Nanobody edits against a Bacillota 8-oxo-dGTP diphosphatase

The target is 8-oxo-dGTP diphosphatase from Bacillota: MKSIQVVAAIIVDKNKIFVTQRGYGDFKGKWEFPGGKIEPGETPQEALIREIKEELLTTINIIDYITTIEYDYPQFHLSMQCYLCNIINGDLTLMVHSASAWEDISSLNNIDWLPADRLLIPFIQKRYNY

The starting nanobody, numbered sequentially along the chain, is: QVQLVESGGGLVQAGGSLRLSCAASGSISSIYLMGWYRQAPGKQRELVAAIISDGRTVYGDFVKGRFTISRGNAKNTVYLQMNSLSVEDTAVYYCAAKSPPFSFDSERYWGQGTQVTVSS

The two are predicted to dock like this:
């Protein structure tokens, strides 16, 4: 089974989490944390900073590692390293996503997540004592 | 299904200028980002400049206004105007293109790279 290595940003501001909706592909309309593939030669942190700049025109600071989500989709295995982040500068301009929202941490379960991204919710809530 | 061909690299004196070109062919209608990355020996590949389908641009912090990315009229070609070059700009410069993710796989395509060498 092919394995895909990705990074995801949990961008926090004023106890809200930035979430994005896919605008294309098989998962169009589902919600995810923004991020993307780690390219050859990159550290996960470098990949994440690059992806957020490309997809949201935003520079982030990585605060901490949260966890790595491992999930088997029918055609491939996903390994997603998840990092807590804050914004250095930029407006989170959507370059590929169809929508975005700032969500209260307590309400994260109400979102129509991609399967792997849903698994992250308990880890985020545990960090904030929910 | 996307091929990227770079040109314009070479040897240049410090303080000089070069213009890099990259032409894309194949299944290019979904490409939303084209740009330039560079990699010096022993260093990580880093973003130099990118241009997005709506014309907005992004630059690496080290560029400091010295480089300008632009797109040709047919939008399958991007250019990198590199001015005020210094020895620190010596690297292989790679053209890159990115399409939106179709499943979990966003597609990123790379050219073979063109060497830029800046002599003192």

All structures and binding effects here are computed predictions, so experiments might show something different.

What happens with D54Y+F104L, in the binder's CDR2 and CDR3 loops?

Result: The pair is predicted to be tolerated without gain, so the starting design stays. Y54 adds a hydrogen bond to target Y24. F104 rests against the target's hydrophobic F27, Y73, F76, L78 and L114, whereas the smaller leucine keeps only F76. Gain and loss may cancel.

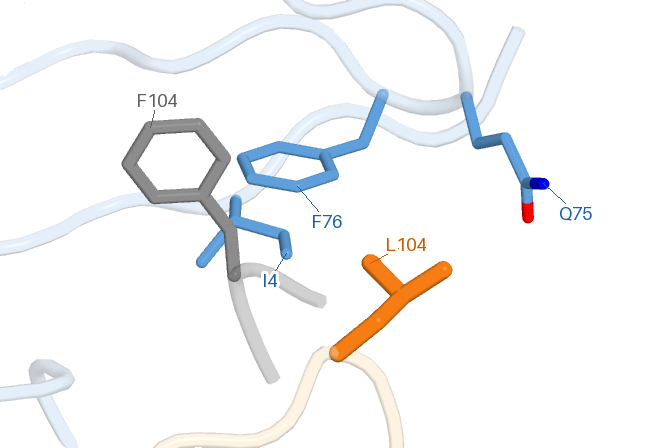
F104L near target I4, Q75 and F76, with the old side chain gray, the new one orange and target residues blue. Here and below, any dashes link polar atoms that lie close in one sampled model; some don't hold up in repeat predictions, and the text doesn't count them.

How does F104K+S106P in CDR3 fare?

Result: It is expected to reduce affinity and is dropped. The edits replace an aromatic ring with a positive charge and add a rigid proline, but the binder cannot be placed reliably, so contacts offer no explanation.

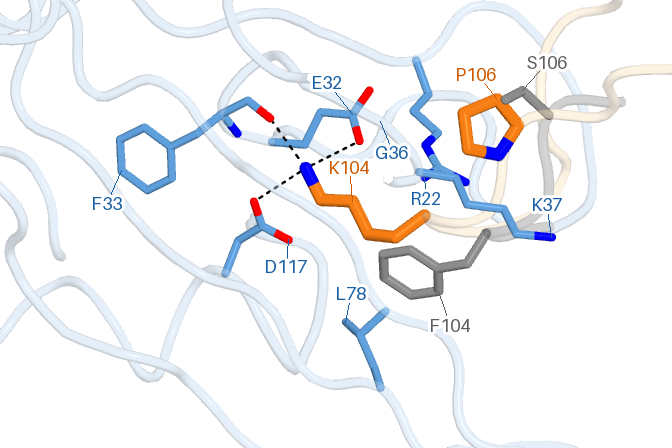
F104K+S106P with target R22, K37 and L78.

What does V58L+F102P do in CDR2 and CDR3?

Result: Predicted affinity is about unchanged, and neither edit is kept. L58 largely loses valine's contact with target K53. P102 trades target G25 and D26 for R22, V96 and H97, apparently an even exchange.

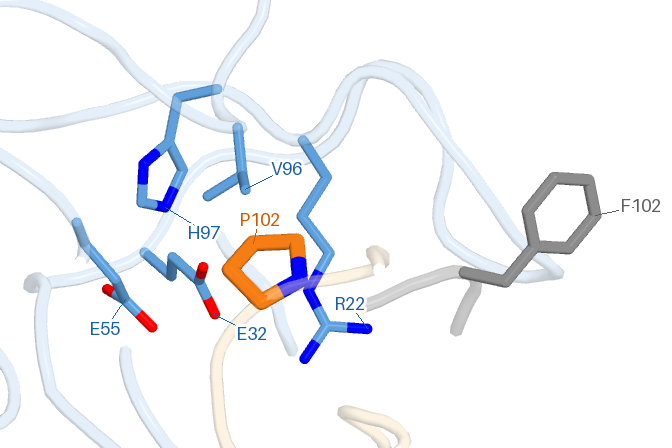
F102P with target R22, V96 and H97.

What about I52T in CDR2?

Result: The edit is predicted to be tolerated, but is not carried forward. The smaller, more polar threonine still touches target M95 while losing L57, which suggests that this L57 contact contributes little.

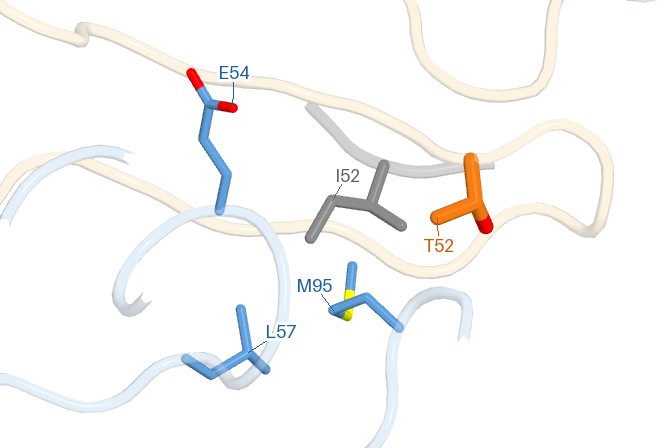
I52T with target E54, L57 and M95.

What follows from L33F+S103R, in CDR1 and CDR3?

Result: This is expected to enhance affinity and becomes the best design so far. Either residue at 33 lies against target E54. S103 hydrogen-bonds to target R22 and D26; in a shifted pose, R103 reaches along target G35 and G36, forms salt bridges with E32 and D117, and hydrogen-bonds to the target's F33 backbone. This acidic site plausibly suits a long cation despite nearby R22, although the paired edits cannot be separated here.

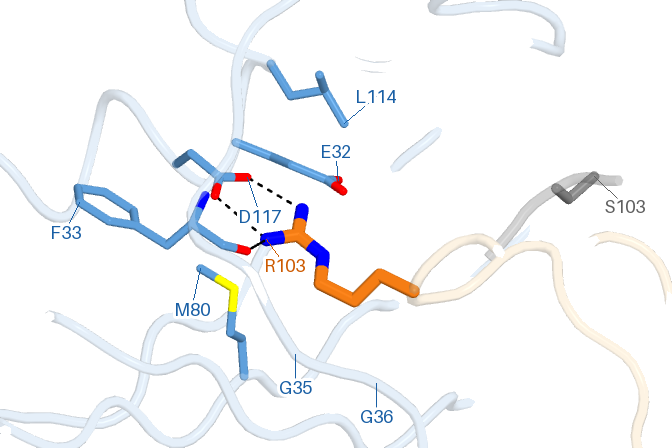
S103R with target E32, F33, G35, G36 and D117.

How does R103Y in CDR3 compare?

Result: It is predicted to be damaging, so R103 stays. Tyrosine lies against target F27, P74, Q75 and F76, giving up the salt bridges to E32 and D117. Ring packing seems a poor substitute for that charge pairing.

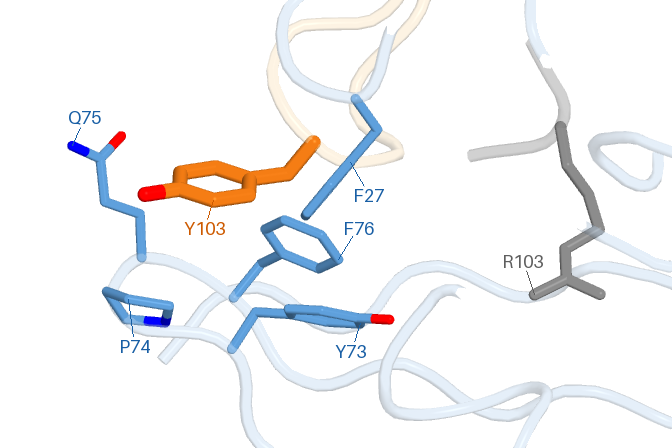
R103Y with target F27, P74, Q75 and F76.

What is the effect of R108K in CDR3?

Result: Affinity is expected to fall, and R108 is retained. Arginine forms salt bridges with target E39, E51 and E54, while lysine keeps only E39. Arginine's broad guanidinium group probably spans these acids better than lysine's amine.

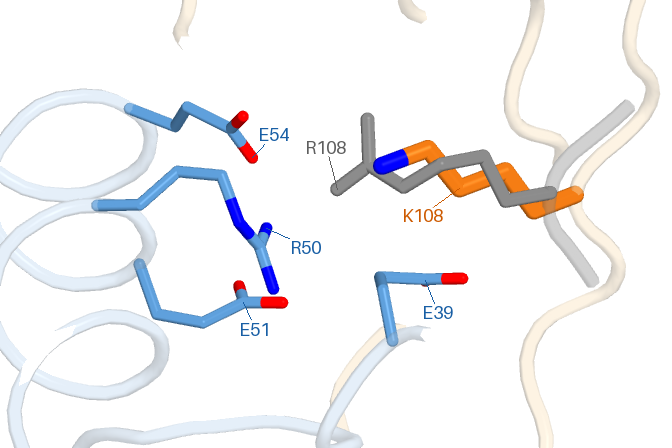
R108K with target E39, R50, E51 and E54.

How does I52T+R103P, in CDR2 and CDR3, turn out?

Result: The pair is predicted to be severely damaging and is discarded. T52 preserves contact with target M95, but P103 touches only F76, abandoning E32 and D117. Since I52T alone is tolerated in the starting design, R103P is the likelier cause.

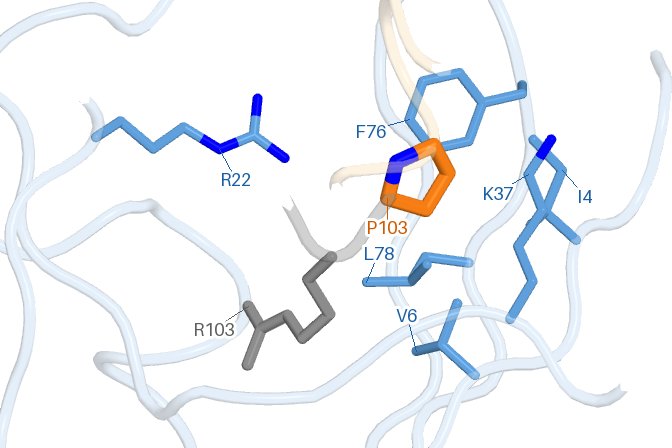
R103P with target R22, F76 and L78.

What happens with F33L+F104E, in CDR1 and CDR3?

Result: This is predicted to be highly advantageous and becomes the best design so far. The restored L33 still meets target E54. E104 gives up much of phenylalanine's hydrophobic packing, touches target I4 and F76, and takes over from binder D105 in a salt bridge with target R22. It may thus offset the repulsion between R22 and binder R103, though neither edit is tested alone. Framework D61 also gains hydrogen bonds to target T59 and N89.

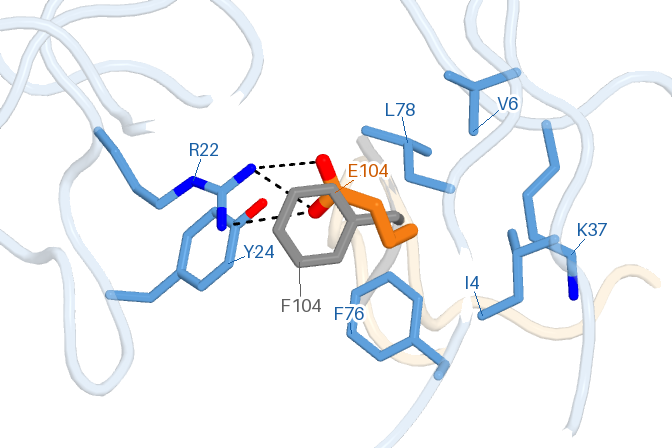
F104E with target I4, R22 and F76.

What about R56M+E104G, in CDR2 and CDR3?

Result: These edits are expected to reduce affinity sharply and are dropped. They remove side chains that bond to the target's L94 backbone and R22. No dependable structure emerges, so the cause remains uncertain.

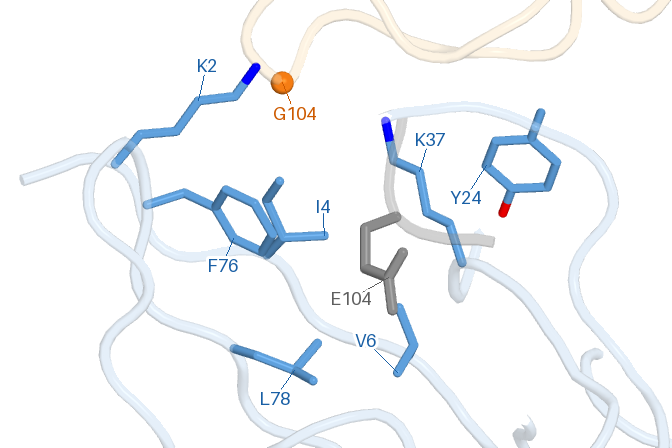
E104G, overlaid on the earlier pose, with target I4, F76 and L78.

What does S99T+R108E do in CDR3?

Result: It is predicted to be very damaging and is not kept. Position 99 has no consistent target contact before or after. E108 loses arginine's salt bridge to target E54 and brings negative charge beside E39 and E51, making repulsion the likely explanation.

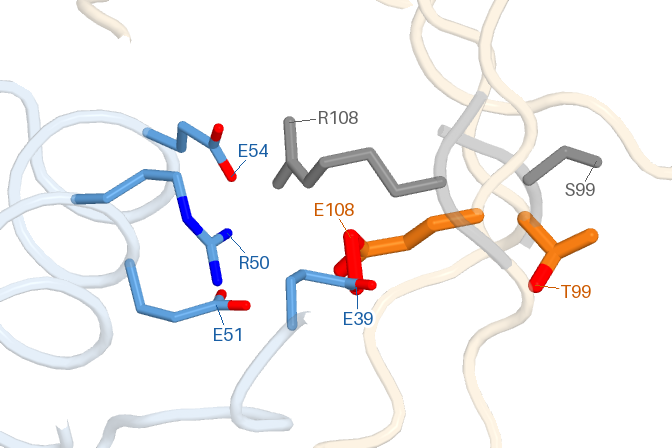
S99T+R108E with target E39, R50, E51 and E54.

How does V58G in CDR2 fare?

Result: The edit is expected to reduce affinity, so V58 remains. Valine nestles against target K53 and L57, while glycine only grazes L57 and M95. Leucine also loosens this contact yet is tolerated in an earlier pair, so glycine's flexibility or complete lack of a side chain may be what matters.

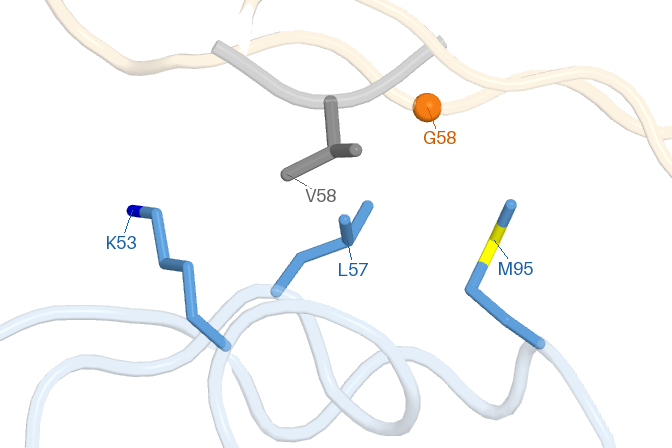
V58G with target K53, L57 and M95.

What comes of Y32M+E107Q, in CDR1 and CDR3?

Result: The combination is predicted to be damaging and is set aside. M32 touches target Y24 and V96 but loses tyrosine's hydrogen bond to the M95 backbone. Q107 gives up a marginal contact with target K37. Losing either the ring or the charge could contribute.

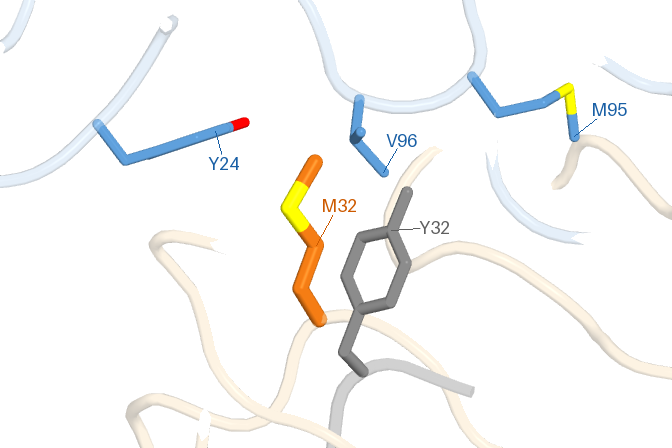
Y32M with target Y24, M95 and V96.

How does K98R+E104I in CDR3 compare?

Result: A large drop in affinity is expected, and both edits are rejected. R98 keeps salt bridges to target E51 and E54 and adds E55. I104 settles against target Y73, F76 and L78 but cannot pair with R22. That loss may outweigh the gains, although binder Y32, L33 and Y37 also lose contacts.

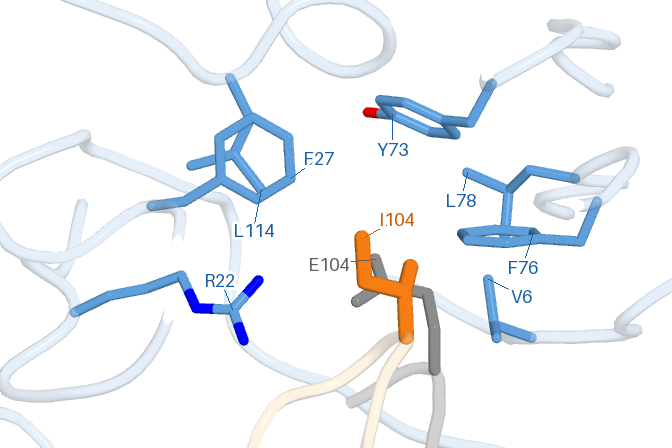
E104I with target R22, Y73, F76 and L78.

What is the effect of R103K+R108N in CDR3?

Result: It is predicted to be strongly damaging, so both arginines stay. K103 preserves the salt bridges to target E32 and D117, whereas the short, neutral N108 hydrogen-bonds to target E39 and loses E54. This points toward position 108, without showing that lysine is harmless at 103.

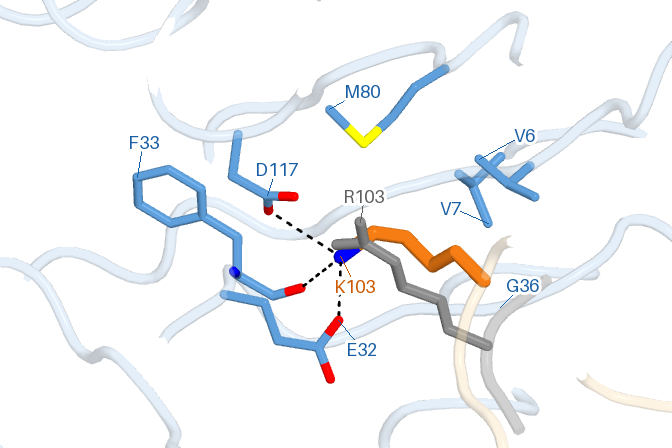
R103K with target E32, F33 and D117.

What happens with Y59Q+E104N, in CDR2 and CDR3?

Result: The pair is expected to reduce affinity and is dropped. Either residue at 59 only brushes target K53. N104 touches target F76 and L78 but lacks the salt bridge to R22, again suggesting that negative charge is useful here.

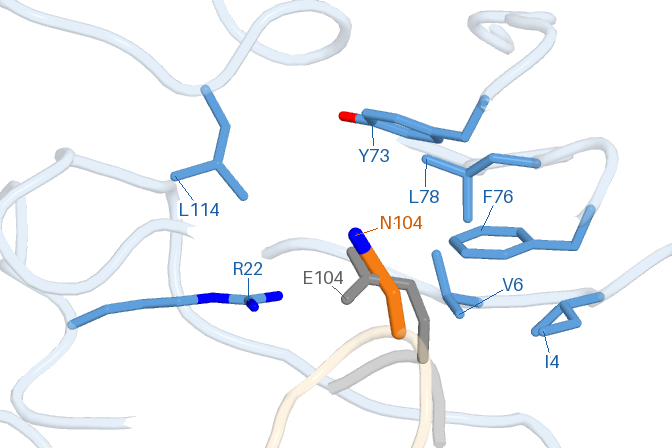
E104N with target R22, F76 and L78.

What does Y32W do in CDR1?

Result: The edit is predicted to be advantageous and is kept. Tryptophan gives up the hydrogen bond to the target's M95 backbone and lies against both M95 and V96. Its larger ring probably covers this hydrophobic patch better. The backbone of binder Y59 also gains a hydrogen bond to target K53.

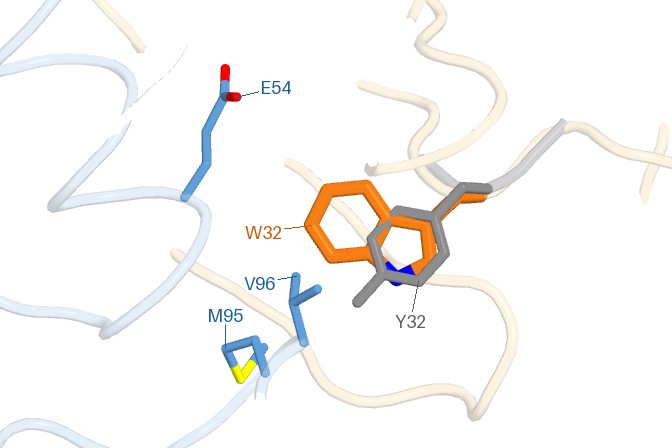
Y32W with target E54, M95 and V96.

The best design overall carries Y32W+S103R+F104E and is predicted to bind far better than the starting nanobody: QVQLVESGGGLVQAGGSLRLSCAASGSISSIWLMGWYRQAPGKQRELVAAIISDGRTVYGDFVKGRFTISRGNAKNTVYLQMNSLSVEDTAVYYCAAKSPPFREDSERYWGQGTQVTVSS

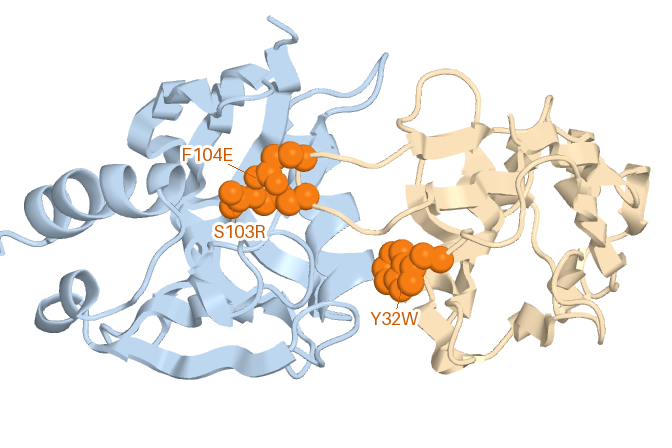
The final complex, with the target pale blue, the binder pale orange and the side chains of Y32W+S103R+F104E as orange spheres.

What does this target want from a binder?

The predictions favor a CDR3 whose charges complement the target's. Arginine at 103 reaches target E32 and D117, while glutamate at 104 pairs with target R22. Arginine at 108 engages target E39 and E54, alongside binder K98, which pairs with target E51, E54 and E55.

Around that core, they favor a large aromatic side chain at 32 over target M95 and V96, and an aliphatic one at 58 near target K53 and L57. Position 52 accepts isoleucine or threonine. Binder Y37, Q44, R56 and D61 add polar contacts, though their individual value is untested.

The predictions argue against tyrosine or proline at 103, glycine at 58, and replacing R108, even with lysine. Designs that give up E104 are also predicted to bind less well, although each carries a second edit.